The target is CowN, a protein that sustains nitrogen fixation, from Arcobacter nitrofigilis. The binder, an antibody Fv, starts on a mostly helical site that mixes aromatic and acidic side chains.

Target sequence: MSNFEIRVNESYESFKNIDCFENACVVIDNMLRVLENPKNMNIYWKKIVPMIPKAYYDRDPKSDTKEELLYLVCSNSFYLDELFEKAEDEQAINALSKCEQECC

Starting design: VH: QVQLQQSGPRLVRPSQTLSLTCAISGDSSSSSYVLINWIRQSPSRGLEWLGYTLFGPIVFNDYAVSVKSRITVNPDTSRNQFTLQLNSVTPEDTALYYCARVIKKDRSLYWGQGTLVTVSS VL: QSALTQPASVSGSPGQSITISCTGTSSEDENMELVSWYQQHPDKAPKVLLYYASTRPSGVSSRFSGSKSGNTASLTISGLQAEDQADYHCSSLVFINMYVFGGGTKLTVL

Computed backbone of the complex, before any changes:
């Protein structure tokens, strides 16, 4: 297999490997983990956490609320960026960036 | 410090499209995110939220249901200016139009000076 | 949208304290924790006075204070001054990036 064919195959496989439901779930996983520290919790996040769609808790990519989950992540990126940067949490920052670039 | 500068007054005829701009300067270098809200004010309706533009790695807009079918907001190529367009205007769209920025820590609105729009024959 | 109810007007004399209410509809009292208050002088843009119901930004006089009880937020202006004569607006952040406003209150200083 030539180097060109390897690059083309890697591009196709990278495109095939985008899972926007999983990307959104990983962002919410990190959000909830960061919010376990009371210093990071505030009035805003107390209102957002109950809004997390059922799709997240059921881990069901066929849920009728999966688009709602992705919308929650994409529309909150302003505040999620602040939360993760203040917590200095590189894993969370990277999860948000990946979800934004691939799925928002 | 983020600064907002809005376009000057507009006179628009019914059924036409109003267009107005909001320029942003002095944004923080530590964050690429800008969150702008669009609000209008009239004597009969007071302050009315029209929507928001989140400018991050991608541009994300959402709008109030009352105007969603008629409104768009687009950044210019320099990404320092946003243009709001409202289609098919009527005299009821006469208002003072604001853009307002959000600062992450307080979730409140920091308003531009406003653009007066008059819709009249 | 008038999802928040404010009195149309209030008045007071210099040196008095006045209170302006902002009441949400139905059982949305959790939204009242994200109330902001704005002062608007004639021909000027609104300026933030309080956020998170009671927190003052830097540069805002301590004569302005806020509170929340249930679905009602309140702005109190103590030591009323002539320059306090303005319109006062409350807002709430009800969804992600979505705001609603009160109808506004005209304060007259007699």

All structures and outcomes here are computed rather than measured, so read every effect on binding as a prediction. Binder residues are marked VH or VL and numbered sequentially along each chain; unmarked residues are the target's. The parent is the best design so far.

## Step 1

Which direction does predicted binding move with VH leucine 35 to alanine, VL asparagine 31 to aspartate and VL leucine 34 to tyrosine? VH Leu35 touches Phe78, VL Asn31 grazes Lys47, and VL Leu34 meets Ile43, Tyr44 and Lys47.

Predicted binding stays about flat. Both new VL residues hydrogen-bond to Asn42, perhaps offsetting the contact lost by the shorter VH Ala35.

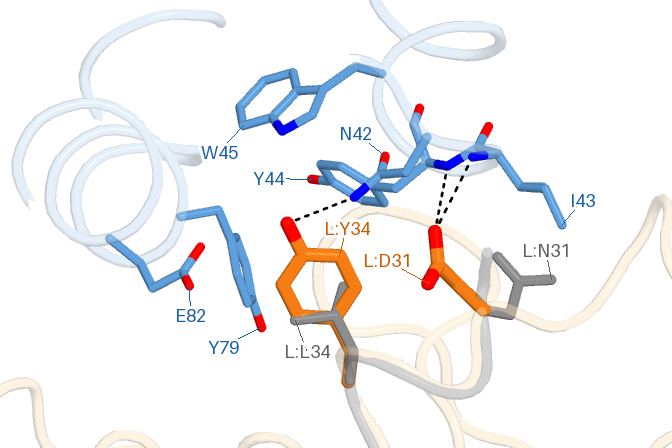
VL leucine 34 to tyrosine and asparagine 31 to aspartate near Asn42 and Tyr44, with old side chains gray, new ones orange and target residues blue. Here and below, any dashes link polar atoms that lie close in one sampled model; the text goes by what most predictions agree on, which may be fewer bonds.

## Step 2

How would VH proline 57 to tyrosine change engagement with the target? The proline rests against Glu100.

Modelled engagement is about unchanged. The tyrosine reaches Val8, Cys20 and Leu70, but the pose shifts and VH Tyr33 loses its Glu100 hydrogen bond, suggesting an even trade.

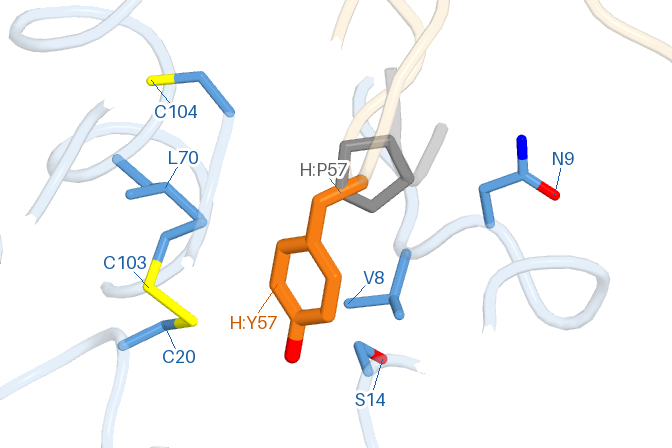
VH proline 57 to tyrosine near Val8, Cys20 and Leu70.

## Step 3

Do VH arginine 107 to lysine, VL leucine 34 to tyrosine and VL isoleucine 96 to asparagine make a better predicted binder? The old residues respectively pair with Glu82, touch Tyr44 and lie against Leu72.

No, it is predicted worse. In a shifted pose, the lysine and tyrosine both bond to Glu82, while VL Asn96 hydrogen-bonds to Tyr71, Ser75 and Asn76. These polar bonds may not repay the lost hydrophobic packing.

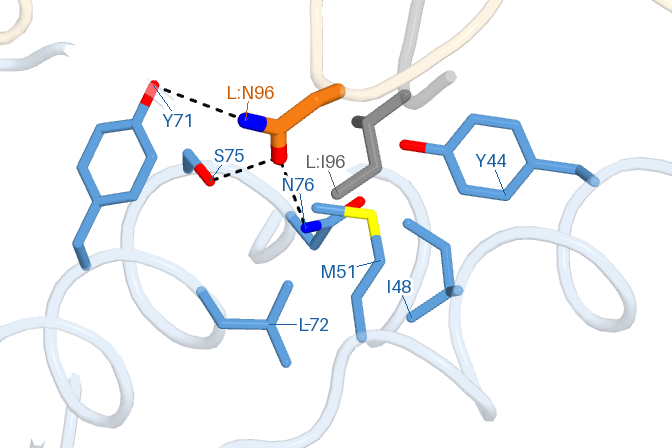
VL isoleucine 96 to asparagine near Leu72 and Asn76.

## Step 4

Do VH isoleucine 58 to arginine, VH lysine 104 to arginine and VL leucine 34 to tyrosine compromise modelled binding? The old residues contact Cys104, Asp81 and Tyr44, respectively.

Yes, predicted binding suffers. VH Arg104 forms salt bridges with Asp81 and Glu100, but the pose moves and VH Tyr33 leaves Glu100, which may outweigh the gain.

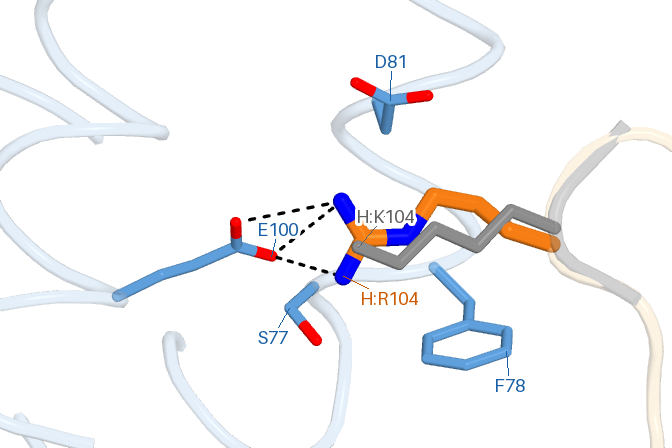
VH lysine 104 to arginine near Asp81 and Glu100.

## Step 5

Is binding expected to weaken with VH tyrosine 33 to histidine, VH leucine 35 to tryptophan and VH phenylalanine 60 to serine? The first two old residues touch Phe78; the third meets Tyr71, Cys74 and Ser75.

Yes, predicted binding is far weaker. The model finds no reliable pose, so contacts cannot explain the loss.

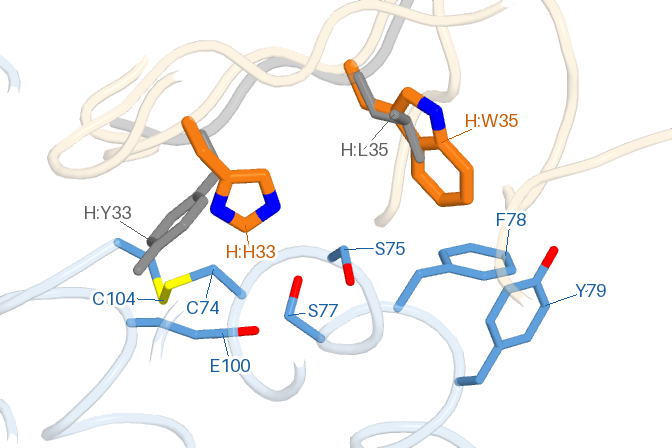
VH tyrosine 33 to histidine and leucine 35 to tryptophan near Phe78.

## Step 6

Which way does computed binding move with VH leucine 35 to alanine, VL glutamate 30 to glycine and VL asparagine 31 to aspartate? The leucine touches Phe78, and the glutamate's backbone bonds to Lys47, which the asparagine skims.

Downward, by prediction. The pose is too uncertain to show why.

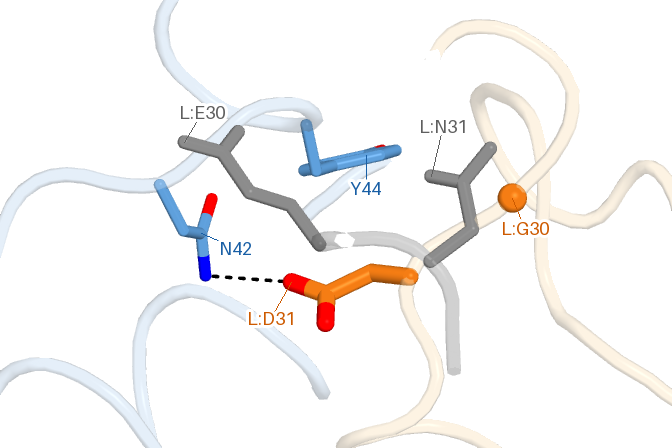
VL glutamate 30 to glycine and asparagine 31 to aspartate near Asn42 and Tyr44.

## Step 7

How would VH phenylalanine 60 to histidine, VH lysine 104 to tryptophan and VH arginine 107 to phenylalanine change engagement? VH Phe60 touches Tyr71, while the lysine and arginine pair with Asp81 and Glu82.

Predicted engagement hardly changes. The histidine retains Tyr71, the tryptophan covers Phe78 and Tyr79, and VH Phe107 meets Tyr44 and Tyr79. Aromatic packing apparently compensates for the lost salt bridges.

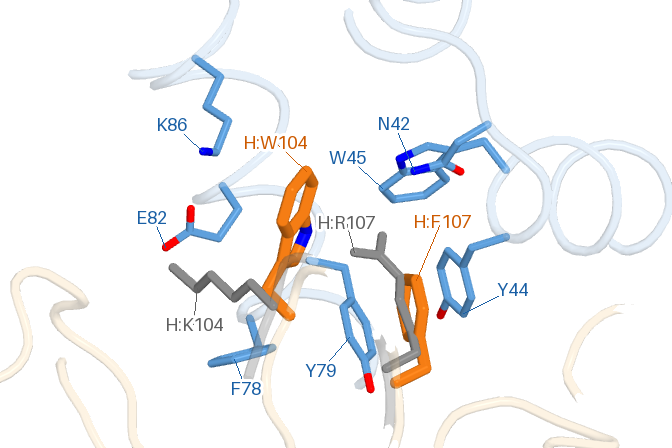
VH lysine 104 to tryptophan and arginine 107 to phenylalanine near Phe78 and Tyr79.

## Step 8

Is the variant with VH leucine 35 to proline, VH tyrosine 52 to glutamate and VL leucine 34 to aspartate predicted to bind better? The old residues respectively touch Phe78, graze Tyr71 and meet Tyr44.

No, it is predicted comparable. Both new VH residues reach Tyr79, and VL Asp34 has no stable partner. The pose is different, which obscures each mutation's effect.

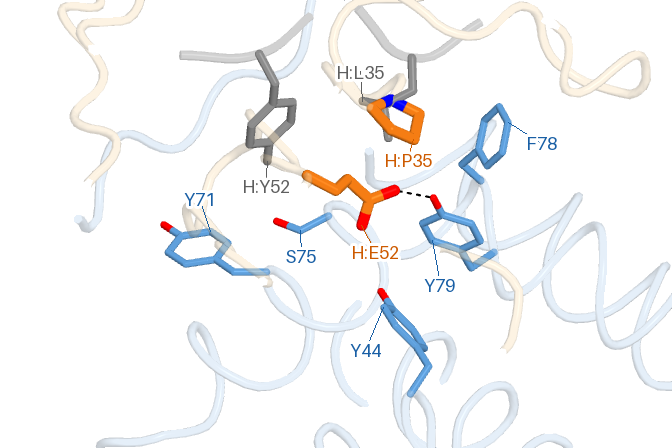
VH leucine 35 to proline and tyrosine 52 to glutamate near Phe78 and Tyr79.

## Step 9

Do VH isoleucine 58 to arginine, VL asparagine 31 to aspartate and VL phenylalanine 95 to proline compromise modelled binding? The isoleucine touches Cys104, the asparagine brushes Lys47, and the phenylalanine meets Met51.

They don't; predicted binding is far stronger, and this becomes the parent. VH Arg58 keeps Cys104, VL Asp31 grazes Ile43, and VL Pro95 nestles among Tyr44, Lys47, Ile48 and Met51. The compact ring may fit this helix better, though its contribution is not isolated.

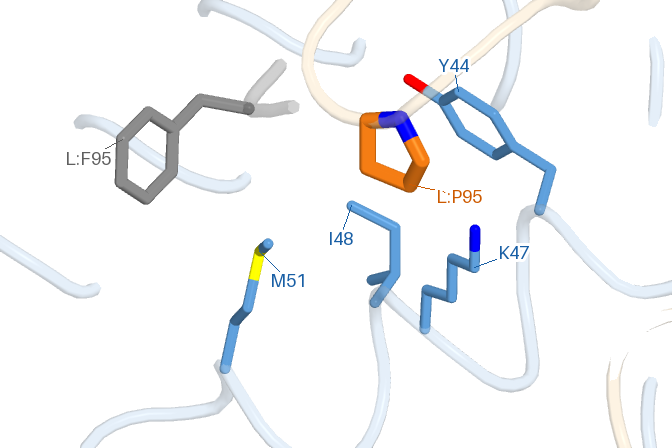
VL phenylalanine 95 to proline near Tyr44, Lys47, Ile48 and Met51.

## Step 10

Is VL leucine 93 to valine expected to weaken binding? The leucine lies against Tyr44 and Tyr79.

No, comparable binding is expected, and the parent stays. Valine keeps both tyrosines, so a smaller hydrophobic side chain seems sufficient.

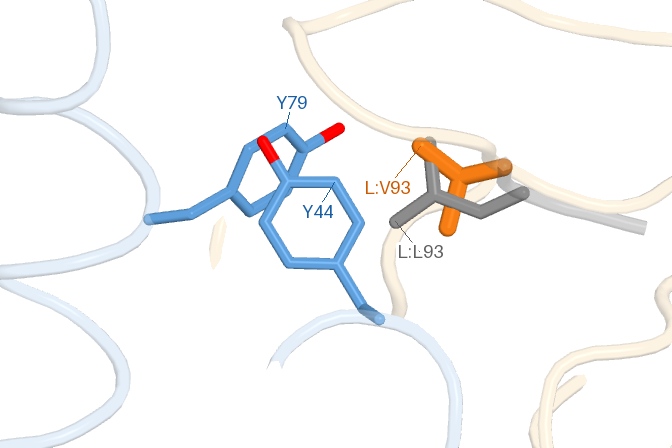
VL leucine 93 to valine near Tyr44 and Tyr79.

## Step 11

Which direction does computed binding move with VL glutamate 30 to methionine? In this parent, the glutamate only brushes Ile43.

Predicted binding moves upward, and the mutation is kept. Methionine also just brushes Ile43, so its own contacts do not explain the gain. The pose shifts, bringing VH Tyr52 to Tyr71 and VH Leu54 to Cys74, which suggests an indirect effect.

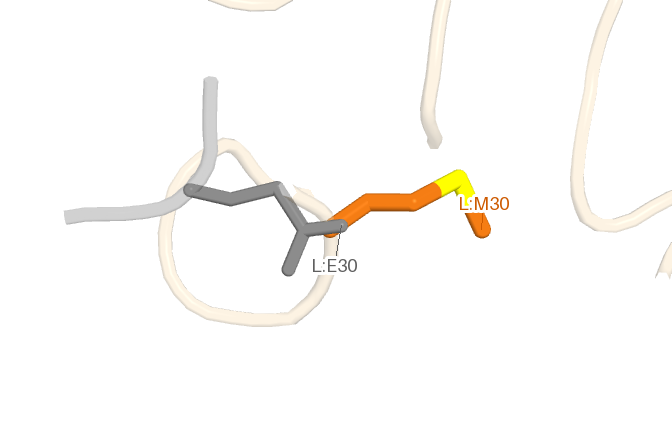
VL glutamate 30 to methionine, with no target residue close enough to draw.

## Step 12

How would VL leucine 34 to tyrosine and VL isoleucine 96 to asparagine change engagement? The leucine now touches Tyr44 and Tyr79, and the isoleucine sits among Ile48, Met51, Tyr71 and Leu72.

They weaken modelled engagement. The tyrosine hydrogen-bonds to Asn42 and Trp45. The asparagine bonds to Asn76 but keeps only the Ile48 packing, probably a poor exchange in so hydrophobic a patch.

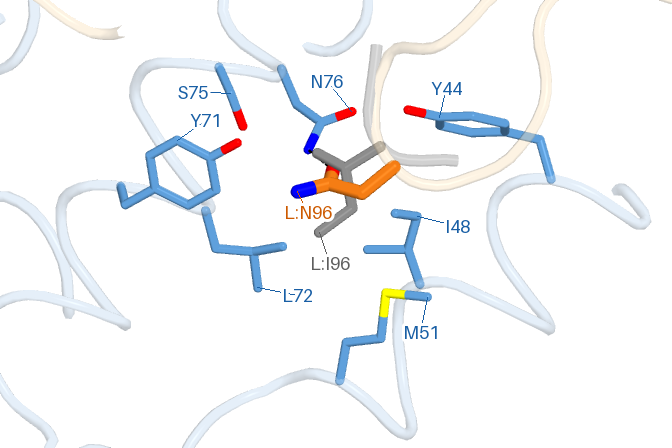
VL isoleucine 96 to asparagine near Ile48, Met51 and Asn76.

## Step 13

On this parent, do VH arginine 107 to lysine, VL leucine 34 to tyrosine and VL isoleucine 96 to asparagine give a better predicted binder? The arginine touches Phe78 and Tyr79; the VL residues start as in step 12.

No, it is predicted worse. The lysine pairs with Asp81 and Glu82, but VL Asn96 again gives up Tyr71 and Leu72. The recurring VL pair is the likely liability.

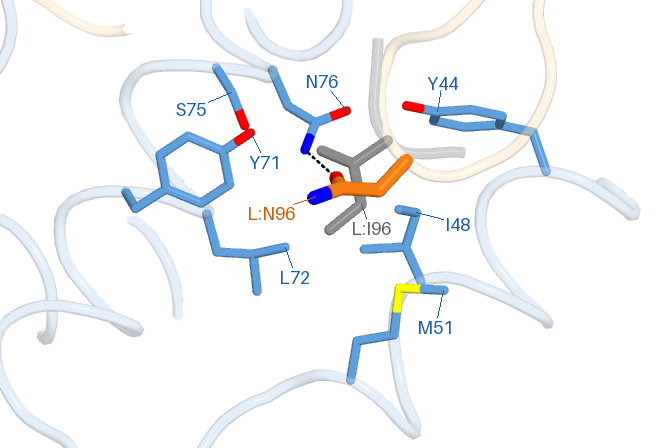
VL isoleucine 96 to asparagine near Tyr71 and Leu72.

## Step 14

Do VH tyrosine 33 to asparagine and VH arginine 107 to lysine compromise modelled binding? The tyrosine bonds to Ser77 and touches Phe78, Glu100 and Cys104; the arginine meets Phe78 and Tyr79.

They don't; predicted binding strengthens slightly, and both are carried forward. VH Asn33 hydrogen-bonds to the Glu100 backbone, and VH Lys107 rests against Glu82. Polar side chains may suit this acidic edge, but neither mutation earns separate credit.

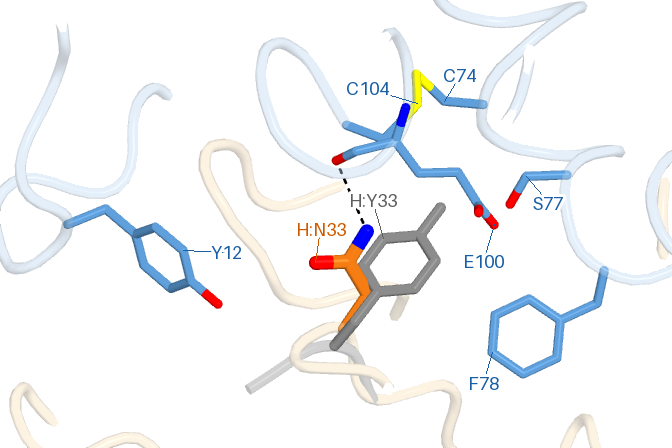
VH tyrosine 33 to asparagine near Phe78 and Glu100.

## Step 15

Is binding expected to weaken with VH glycine 56 to leucine and VH valine 59 to threonine? The old residues' backbones bond to Asn9 and Arg7, respectively.

Yes, predicted binding is weaker. The pose shifts, the leucine meets Cys74 and Cys104, and the threonine finds no lasting contact. Disrupted backbone pairing with the target's strand is a plausible cause.

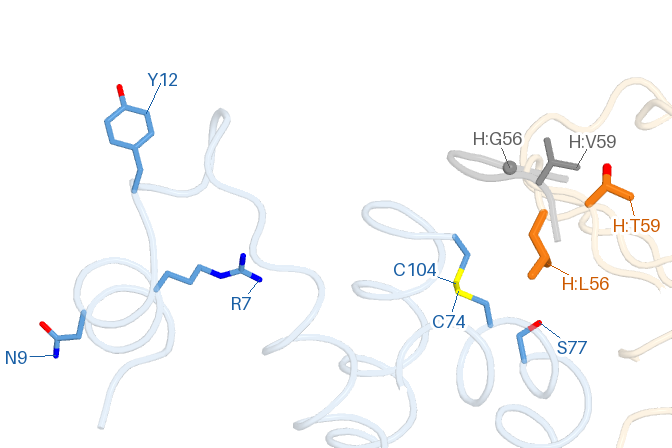
VH glycine 56 to leucine and valine 59 to threonine near Arg7 and Asn9.

## Step 16

Which way does computed binding move with VH asparagine 61 to histidine, VL aspartate 31 to tyrosine and VL leucine 93 to tryptophan? The asparagine bonds to Glu5, the aspartate bonds to the Ile43 backbone, and the leucine touches Tyr44 and Tyr79.

Sharply downward, the model predicts. The histidine only skims Glu5, the tyrosine meets Tyr44, and the tryptophan lies against Phe78 and Tyr79. Added bulk may displace the binder and break those hydrogen bonds.

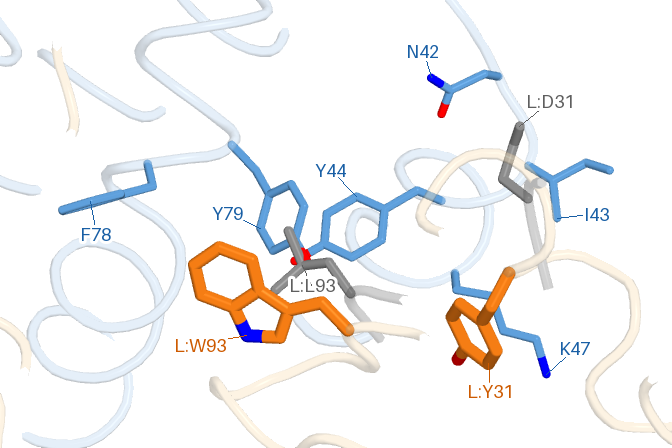
VL leucine 93 to tryptophan and aspartate 31 to tyrosine near Tyr44 and Tyr79.

## Step 17

How would VH asparagine 33 to leucine and VL leucine 93 to valine change engagement? VH Asn33 bonds to the Glu100 backbone, and VL Leu93 touches Tyr44 and Tyr79.

They weaken predicted engagement. Valine keeps both tyrosines, while VH Leu33 touches Phe78, Glu100 and Cys104 without the hydrogen bond, and VH contacts with Asn9 disappear. Since valine alone is predicted to be about neutral in step 10, VH Leu33 is the likelier cause.

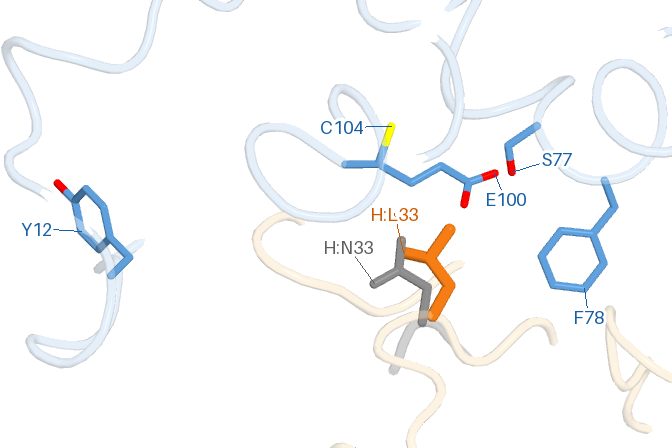
VH asparagine 33 to leucine near Phe78 and Glu100.

## What the predictions favor

The best design comes from step 14 and is predicted to bind far better than the start. In VH it carries tyrosine 33 to asparagine, isoleucine 58 to arginine and arginine 107 to lysine. In VL it carries glutamate 30 to methionine, asparagine 31 to aspartate and phenylalanine 95 to proline.

Final design: VH: QVQLQQSGPRLVRPSQTLSLTCAISGDSSSSSNVLINWIRQSPSRGLEWLGYTLFGPRVFNDYAVSVKSRITVNPDTSRNQFTLQLNSVTPEDTALYYCARVIKKDKSLYWGQGTLVTVSS VL: QSALTQPASVSGSPGQSITISCTGTSSEDMDMELVSWYQQHPDKAPKVLLYYASTRPSGVSSRFSGSKSGNTASLTISGLQAEDQADYHCSSLVPINMYVFGGGTKLTVL

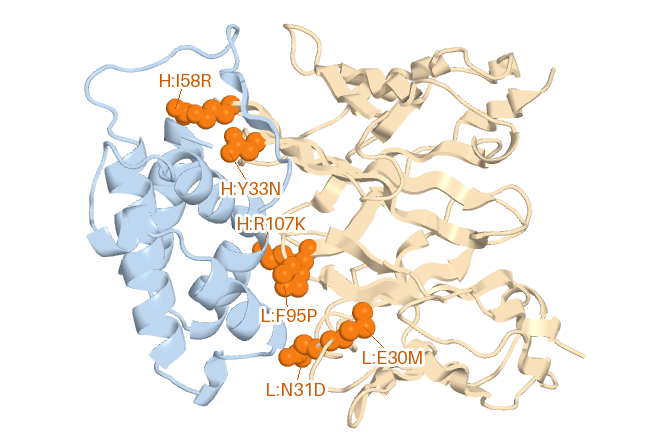
The final complex, with the target pale blue, the binder pale orange and mutated side chains as orange spheres.

Against the helices, the predictions favor modest hydrophobic side chains: VL Leu34 and VL Leu93 on Tyr44 and Tyr79, VL Pro95 by Ile48, VL Ile96 by Met51 and Leu72, and VH Leu35 on Phe78. They also favor backbone bonds from VH residues 56 to 61 to Glu5, Arg7 and Asn9, with VH Arg58 and VH Phe60 packed against Ile6 and Leu70. Polar residues suit the edges: VH Asn33 and VH Lys104 at Glu100, VH Lys107 at Glu82, and VL Asp31 at Ile43. VL Met30 is favored despite little direct contact.

The predictions disfavor combining VL Tyr34 with VL Asn96, disturbing the backbone pairing, and adding several bulky rings where they displace the binder. Extra hydrogen bonds or salt bridges do not reliably improve predicted binding when they come at the cost of hydrophobic packing.